Residue-by-residue notes on a computed minibinder for an NAD(P)-dependent oxidoreductase

The most distinctive residue of this site is an aspartate, the first residue of the target chain shown here, which places an acid at the tip of an otherwise greasy strand. The target is an NAD(P)-dependent oxidoreductase from Corynebacterium sp., and the sequence may be one domain of it. Every structure and every outcome below is computed; no binding has been measured.

Target sequence: DIVVISVPGPRDGSSVQPIIDAHAALVPALAESPVAANTRFFIVGGAGATLTEDGTMLLDTPGFPEAYKPEAQSFAKILDLYKASPENLDWVMLAPAPEIGPGPAAASYDLGGDHPAGAAVTAGTFAVATLDELETPAHRRQRFTVADA

Starting binder, 68 residues: FNDPDIEEEPFPGDRKKKILESLENSKEKKVFVLSRAGDGTRLISIPMKSKNFREKLLKILVRVFSQL

A model of the two together, with the target as the first chain:
């Protein structure tokens, strides 16, 4: 089976702690369960936890919107939770580009590692990149990034 | 979705318990998509053997990712 988890944090001032807590409880439970042997976990990350060339998270750079910082910080913590998970847990995280919104899939896309792959990505492009990874796994137990080419 | 292969249900409860139960009770290989809809969390599923599986899963993912 495949489980795609796409639950962003609140941006209205509500606490992001429930989302962090949900992943913190989920990771050990999945790793201990027999289902982990037959299941891949695909987590949608956040652009704010991706890294600039010097290793600084985008959320820590000047000009990052304050309203998005709590959610971005939660995805940084969530990434750490999955990185610390038992090695039998088959997880992968795809973080969008900093500008994400509705739109048709681009004709092509770029992938990155821990750095943004570009400035923007549409929901359509993000969906195609997700399908491609699920059909032909190229990443395991790591975060990667995508942007419209 | 208006598609007999796609199931969608509210998911307001404990994500750990619901995800484990869905995986343990699954009689065939499926993709499960956990997403936020404005009033709560939803669980969407589609069997991997579904006719036009790629096209159907793409539609699910586009809807889910348009809400990000």
């Amino acid at each position: 089976d495949i489980v795609v988890i796409s639950v962003p944090g609140p941006r209205d001032g509500s606490s992001v702690q429930p989302i962090i807590d949900a992943h913190a409880a989920l990771v050990p439970a999945l790793a201990e369960s027999p289902v982990a042997a037959n299941t891949r976990f695909f987590i949608v990350g956040g652009a704010g936890a991706t890294l600039t060339e010097d290793g600084t998270m985008l959320l820590d750079t000047p000009g990052f919107p304050e309203a998005y910082k709590p959610e971005a910080q939660s995805f940084a913590k969530i990434l750490d939770l999955y990185k610390a998970s038992p090695e039998n847990l088959d997880w992968v995280m795809l973080a969008p580009a900093p500008e994400i919104g509705p739109g048709p899939a681009a004709a092509s896309y770029d992938l990155g590692g821990d750095h943004p792959a570009g400035a923007a990505v549409t929901a359509g492009t993000f969906a195609v990149a997700t399908l491609d990874e699920l059909e032909t796994p190229a990443h395991r137990r790591q975060r990667f990034t995508v942007a419209d080419a | 979705f208006n598609d007999p292969d796609i199931e969608e249900e509210p998911f307001p409860g404990d994500r750990k318990k619901k995800i484990l139960e869905s995986l343990e009770n699954s009689k065939e290989k499926k993709v499960f998509v956990l997403s936020r809809a404005g009033d709560g969390t939803r669980l969407i599923s589609i069997p991997m053997k579904s006719k036009n599986f790629r096209e159907k899963l793409l539609k699910i993912l586009v809807r889910v990712f348009s809400q990000l």

On the target, D1 leads into the strand I2 to S6, followed by the loop residues V7 and P8. One side of the site is a helix with A22, A25, L26 and A29; the other is a helix running from A123 to E135. The binder lays its own strand, K30 to R36, along the target strand with backbone hydrogen bonds. Its first helix (R15, K16, I19, L20, L23) covers the A22 to L30 side, and its second helix (R54, L57, L58, L61, F65) covers the A123 to E135 side. M48 sits near D1 and I2, and the C-terminal L68 rests among P8, V44 and I100. This starting binder is the first parent sequence.

The first variant carries G40R, in a binder loop. Its predicted binding is unchanged, and the parent sequence stays. Neither G40 nor R40 has a steady target contact, so the added charge probably has nothing to act on. L68 loses its contact with V44, at no visible cost.

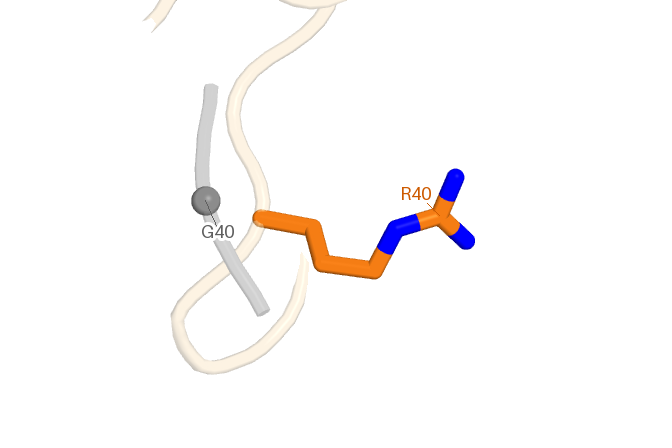
Close-up of G40R, with the old side chain gray, the new one orange and any target residues blue; here none is close enough to be drawn. These views use one predicted model apiece and draw its polar contacts as dashes; the text goes by what most predictions agree on, which may be fewer bonds.

The next variant combines K30I, R54K and L57V. The predicted effect is strongly negative, and the parent sequence is kept. K30 pairs through its backbone with target I2; I30 instead packs against I2 and V4, while pairing to I2 passes to neighbors K29 and V31. K54 keeps a salt bridge to E135 but loses the one to D132, and V57 still touches L131. The disturbed strand pairing may matter most, but the three replacements cannot be separated.

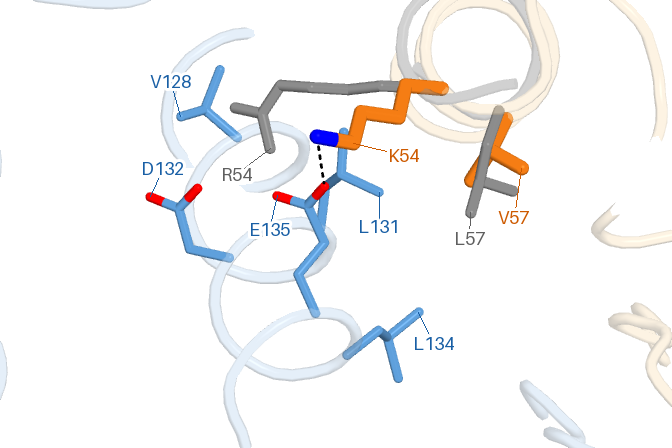
Close-up of R54K and L57V, with target residues V128, L131, D132, L134 and E135.

I19H, E28I and L68S come together in the following variant, which is less likely to bind, by the model; it is not carried forward. H19 loses the contact I19 has with L26, and S68 gives up P8, V44 and I100 for a marginal touch on R11. Residue 28 stays at the fringe of D1 either way. Two polar side chains in greasy surroundings plausibly explain the drop, though their shares are unknown.

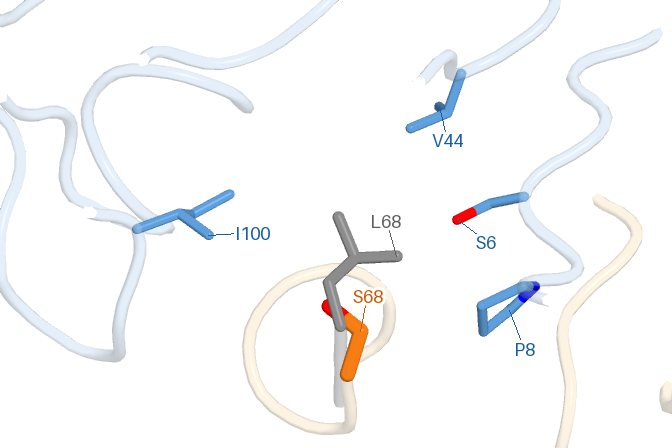
Close-up of L68S, with target residues S6, P8, V44 and I100.

A variant with L58W and L68V is disfavored by the calculation, so the parent sequence remains. W58 keeps the contacts of L58 with A127, V128 and L131 and adds a side-chain hydrogen bond to the backbone of G124. V68 loses the packing of L68 on P8, V44 and I100, and its backbone bonds to R11 instead. The smaller side chain at 68 may leave that pocket underfilled, but the pair does not show which replacement costs more.

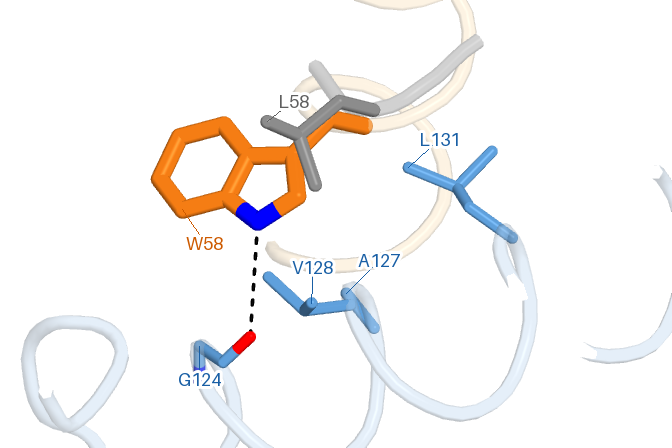
Close-up of L58W, with target residues G124, A127, V128 and L131.

K16A, alone on the first helix, leaves predicted binding unchanged, and the parent sequence stands. K16 lies over A25, L26 and A29 with the carbon part of its chain; A16 reaches only L26, while binder L20 picks up A29. That compensation may be why the shorter side chain costs nothing visible.

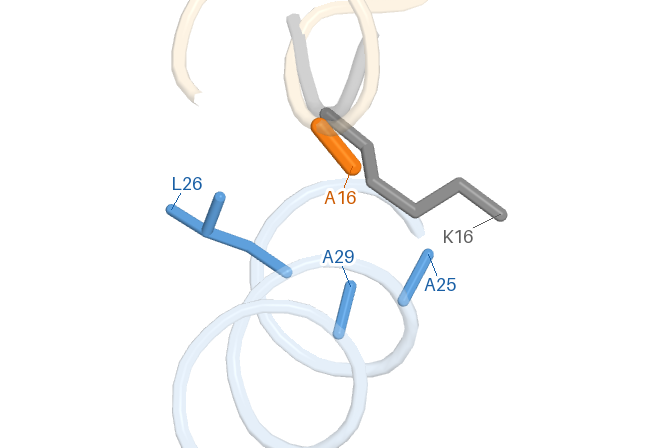
Close-up of K16A, with target residues A25, L26 and A29.

With L20I and L34F together, the calculation sees no real difference, and the parent sequence is retained. I20 holds L30 and adds A29. F34 keeps the backbone pairing with V4 and S6 but trades I5 and V7 for V3. Both replacements stay hydrophobic, which probably suits these apolar neighbors.

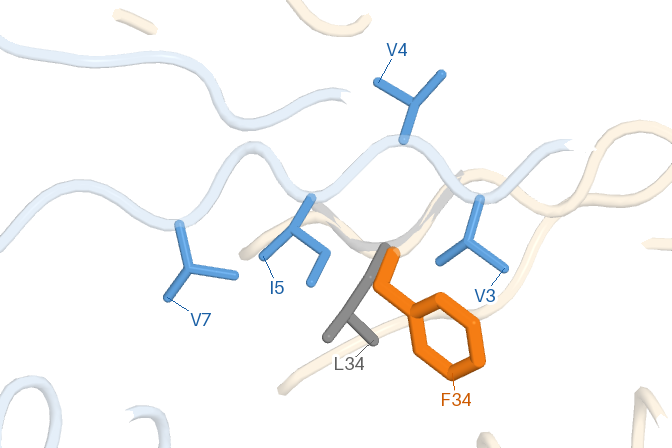
Close-up of L34F, with target residues V3, V4, I5 and V7.

Next come L57F and L68W, two larger aromatic side chains. Predicted binding is reduced, and the variant is dropped. On paper the contacts grow: F57 touches L134 as well as L131, and W68 reaches F126 along with V44 and I100, though it loses P8. The contacts do not explain the result; excess bulk is one possibility.

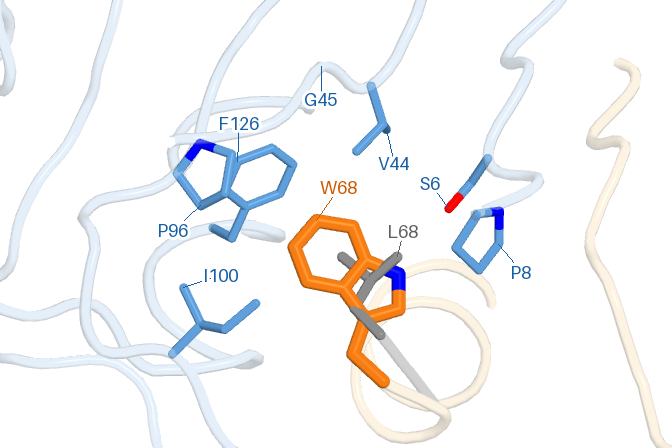
Close-up of L68W, with target residues S6, P8, V44, G45, P96, I100 and F126.

L20A, L34D and R54K make up a variant with a negative predicted effect; the parent sequence holds. A20 loses L30. D34 keeps its backbone pairing with V4 and S6 but no longer packs on I5 and V7, and K54 again keeps E135 without D132. An acid beside I5 and V7 is a likely burden, though all three replacements weaken contacts.

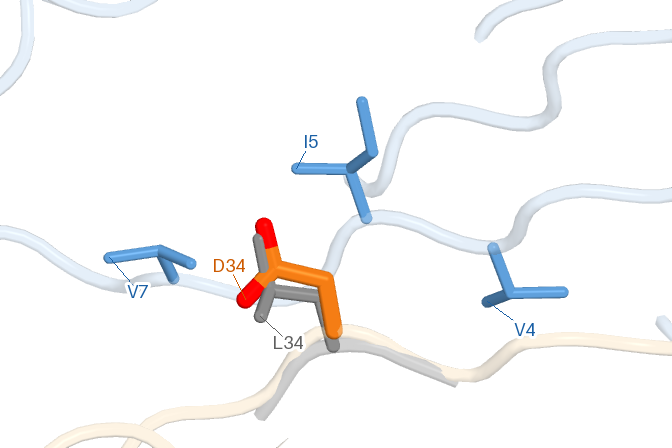
Close-up of L34D, with target residues V4, I5 and V7.

S26N, M48F and V64L are tested together and come out less likely to bind, by the model, so nothing changes in the parent sequence. N26 gains a hydrogen bond to D1, yet F48 keeps only I2 where M48 touches both D1 and I2. L64 has no steady contact, and nearby F65 and L68 lose T130 and V44. A new polar bond evidently does not offset the rest, whichever part is to blame.

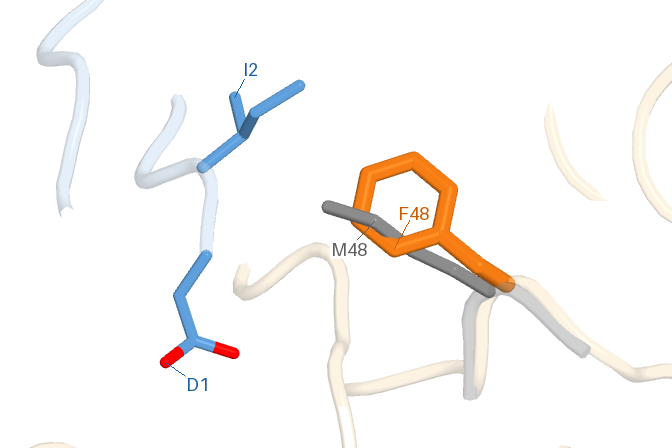
Close-up of M48F, with target residues D1 and I2.

Another triple, F32Y, L34K and L61I, is strongly disfavored by the calculation and is set aside. Y32 retains every contact of F32, with D1, V3 and the backbones of I2 and V4. K34 loses I5 but still touches V7, and I61 exchanges T130 and L131 for V4. A positive charge in the apolar I5 and V7 region is a reasonable suspect, but the grouping prevents a firm assignment.

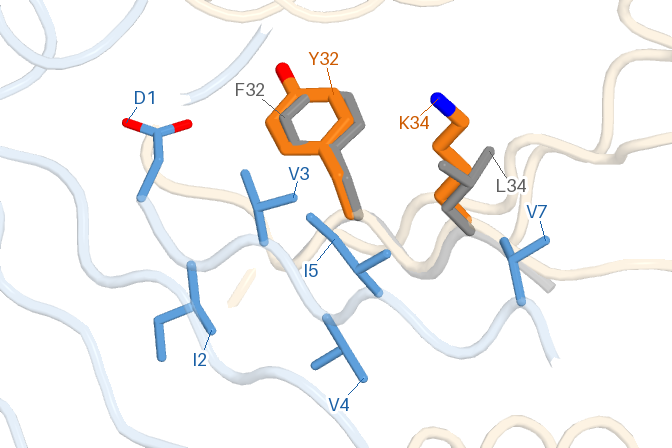
Close-up of F32Y and L34K, with target residues D1, I2, V3, V4, I5 and V7.

R15F and S22D, both on the first helix, give a variant whose predicted binding is improved, and it becomes the new parent sequence. R15 packs on V7 and A22; F15 keeps both and adds I19 of the target. S22 and D22 alike lack a steady target contact. An uncharged aromatic ring probably suits this apolar patch better than arginine does. L34 meanwhile loses its packing on I5 and V7, so not every contact moves the same way.

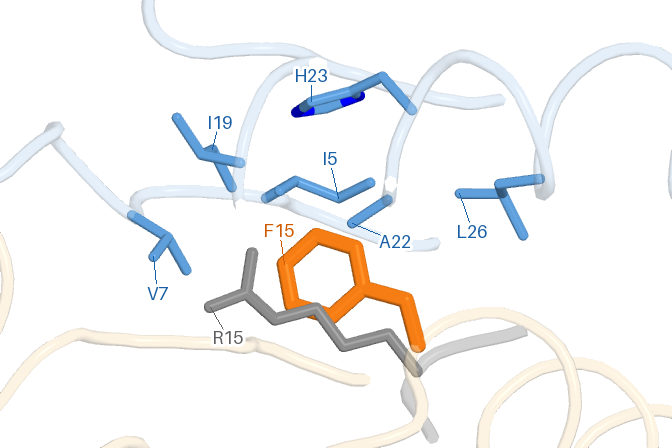
Close-up of R15F, with target residues I5, V7, I19, A22, H23 and L26.

From this parent, F15M, K17E and D22S are introduced at once. The predicted effect is positive again, and the variant is carried forward. M15 leaves V7 and I19 of the target and settles on A22 and H23. Positions 17 and 22 touch nothing steadily before or after, and 22 is simply serine once more. Methionine's flexible, apolar chain may fit here, but the contacts do not show how much K17E contributes.

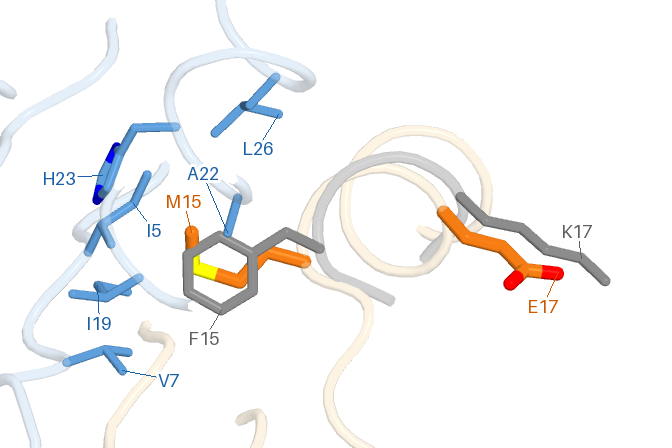
Close-up of F15M and K17E, with target residues I5, V7, I19, A22, H23 and L26.

M48L, L58M and V64L lower the predicted binding when combined, so the parent sequence with M15 and E17 stays. L48 is left with only a marginal touch on I2, losing D1. M58 keeps A127, V128 and L131 and adds G124. The shorter side chain at 48 may reach less well, but no single replacement can be blamed.

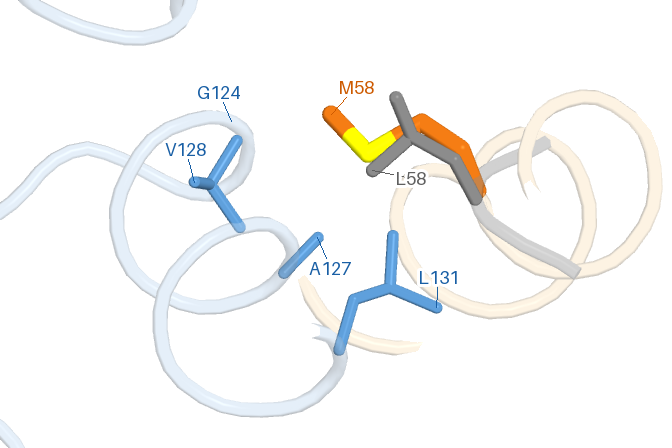
Close-up of L58M, with target residues G124, A127, V128 and L131.

S50A, in a loop, is a single replacement with predicted binding unchanged; the parent sequence is kept. Neither side chain meets the target steadily, which fits the flat result. L68 loses V44 here too, again without visible harm.

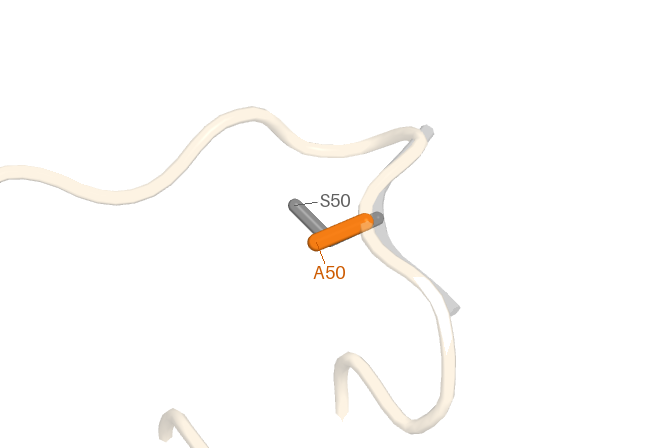
Close-up of S50A, where no target residue is close enough to be drawn.

I19V, on the first helix, also makes no difference in the calculation, and the parent sequence remains. I19 packs on V3 and L26, and the slightly smaller V19 keeps L26 alone. Both are branched and apolar, which probably accounts for the tolerance.

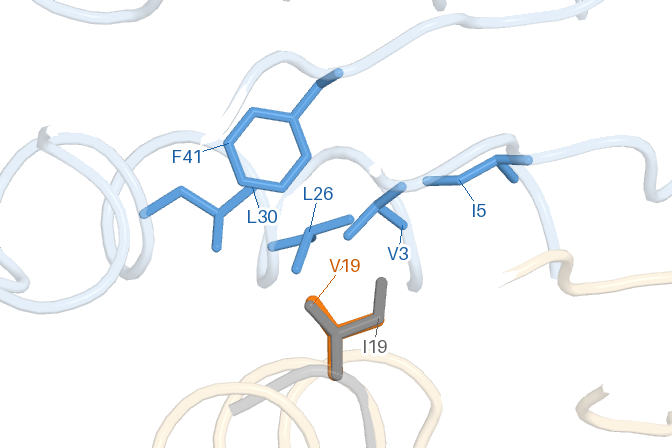
Close-up of I19V, with target residues V3, I5, L26, L30 and F41.

The variant with L20D and L34H is less likely to bind, by the model, and is not adopted. L20 has only glancing contacts in this parent, with A29, L30, S33 and V35, and D20 keeps just L30. H34 retains the backbone pairing with V4 and S6, while M15 shifts from A22 and H23 to I5. Two polar side chains near apolar residues are the likely problem, jointly.

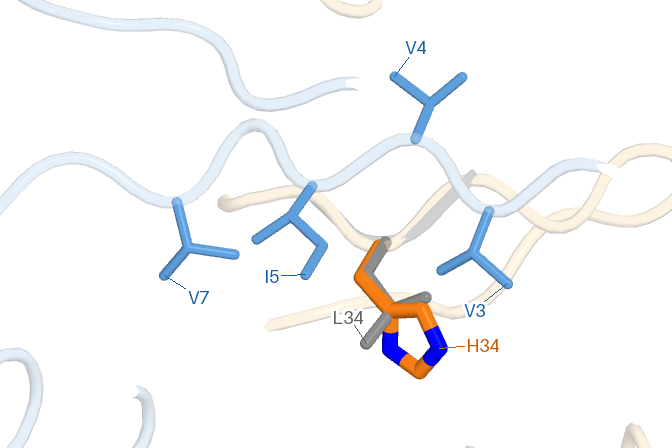
Close-up of L34H, with target residues V3, V4, I5 and V7.

E24D and L34Q together have a strongly negative predicted effect, and the parent sequence holds. D24 still touches V35, as E24 does. Q34 keeps the strand pairing and even packs on I5 and V7. The listed contacts therefore do not explain so large a drop; the polar amide in an apolar setting is only a guess.

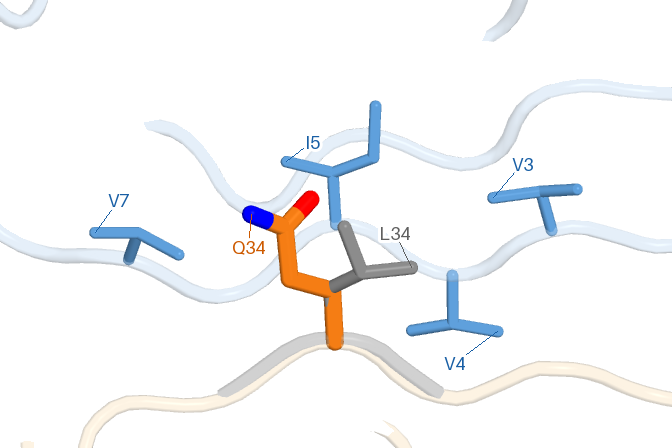
Close-up of L34Q, with target residues V3, V4, I5 and V7.

T41Y, on the binder's third strand, is favored by the calculation and becomes the new parent sequence. T41 only grazes V7, whereas Y41 packs on it. L34 regains I5 and V7, and L68 regains I100. The larger aromatic side chain probably covers V7 better, and as the only replacement it can be credited with the gain.

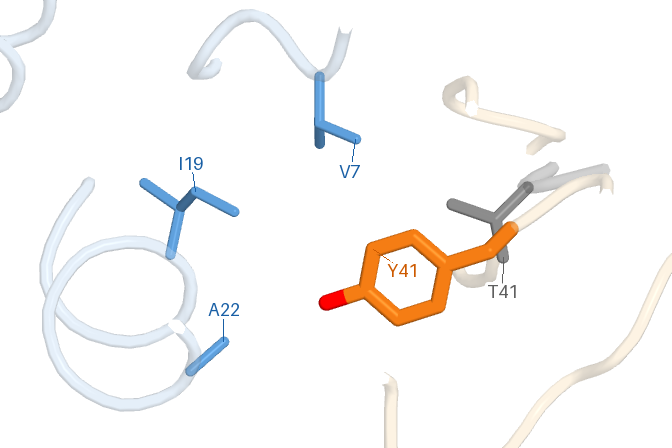
Close-up of T41Y, with target residues V7, I19 and A22.

This last variant is the best overall, with a large predicted improvement over the starting binder. It differs from it by R15M, K17E and T41Y.

Final binder: FNDPDIEEEPFPGDMKEKILESLENSKEKKVFVLSRAGDGYRLISIPMKSKNFREKLLKILVRVFSQL

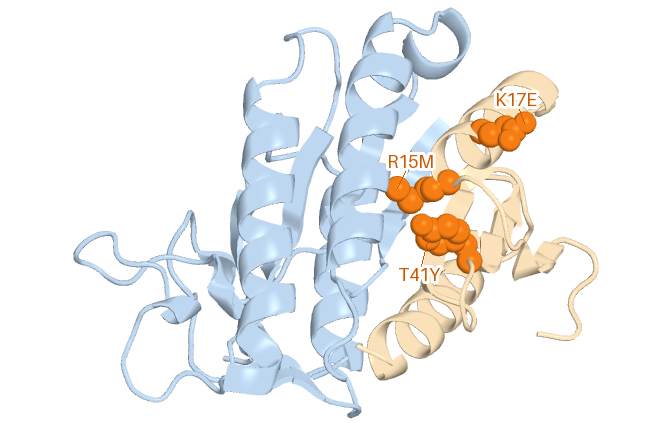
The whole final complex, with the target pale blue, the binder pale orange and the side chains that differ from the start shown as orange spheres.

What this target wants, as far as the predictions favor anything, is a binder strand paired with I2 to S6 and apolar side chains on both flanks. Binder position 15, over A22, does better with phenylalanine or methionine than with arginine, although each came with other replacements. Position 41 favors tyrosine against V7, the clearest single gain. Position 34, beside I5 and V7, is best kept hydrophobic: phenylalanine is tolerated alongside L20I, while aspartate, lysine, histidine and glutamine all appear in losing combinations. Position 19 accepts isoleucine or valine, and the histidine variant falls, with partners. Leucine is the safest choice at 68, since serine, valine and tryptophan each occur in weaker variants, and at 58, where tryptophan and methionine do too. Methionine at 48 is likewise prudent. Arginine at 54 can bridge both D132 and E135; lysine keeps only E135, and both variants with it do worse. Positions 16, 40 and 50 tolerate the single replacements tried. The main things to avoid are polar or charged side chains facing the apolar strand and changes that disturb its pairing. More contacts alone are no guarantee of a better prediction.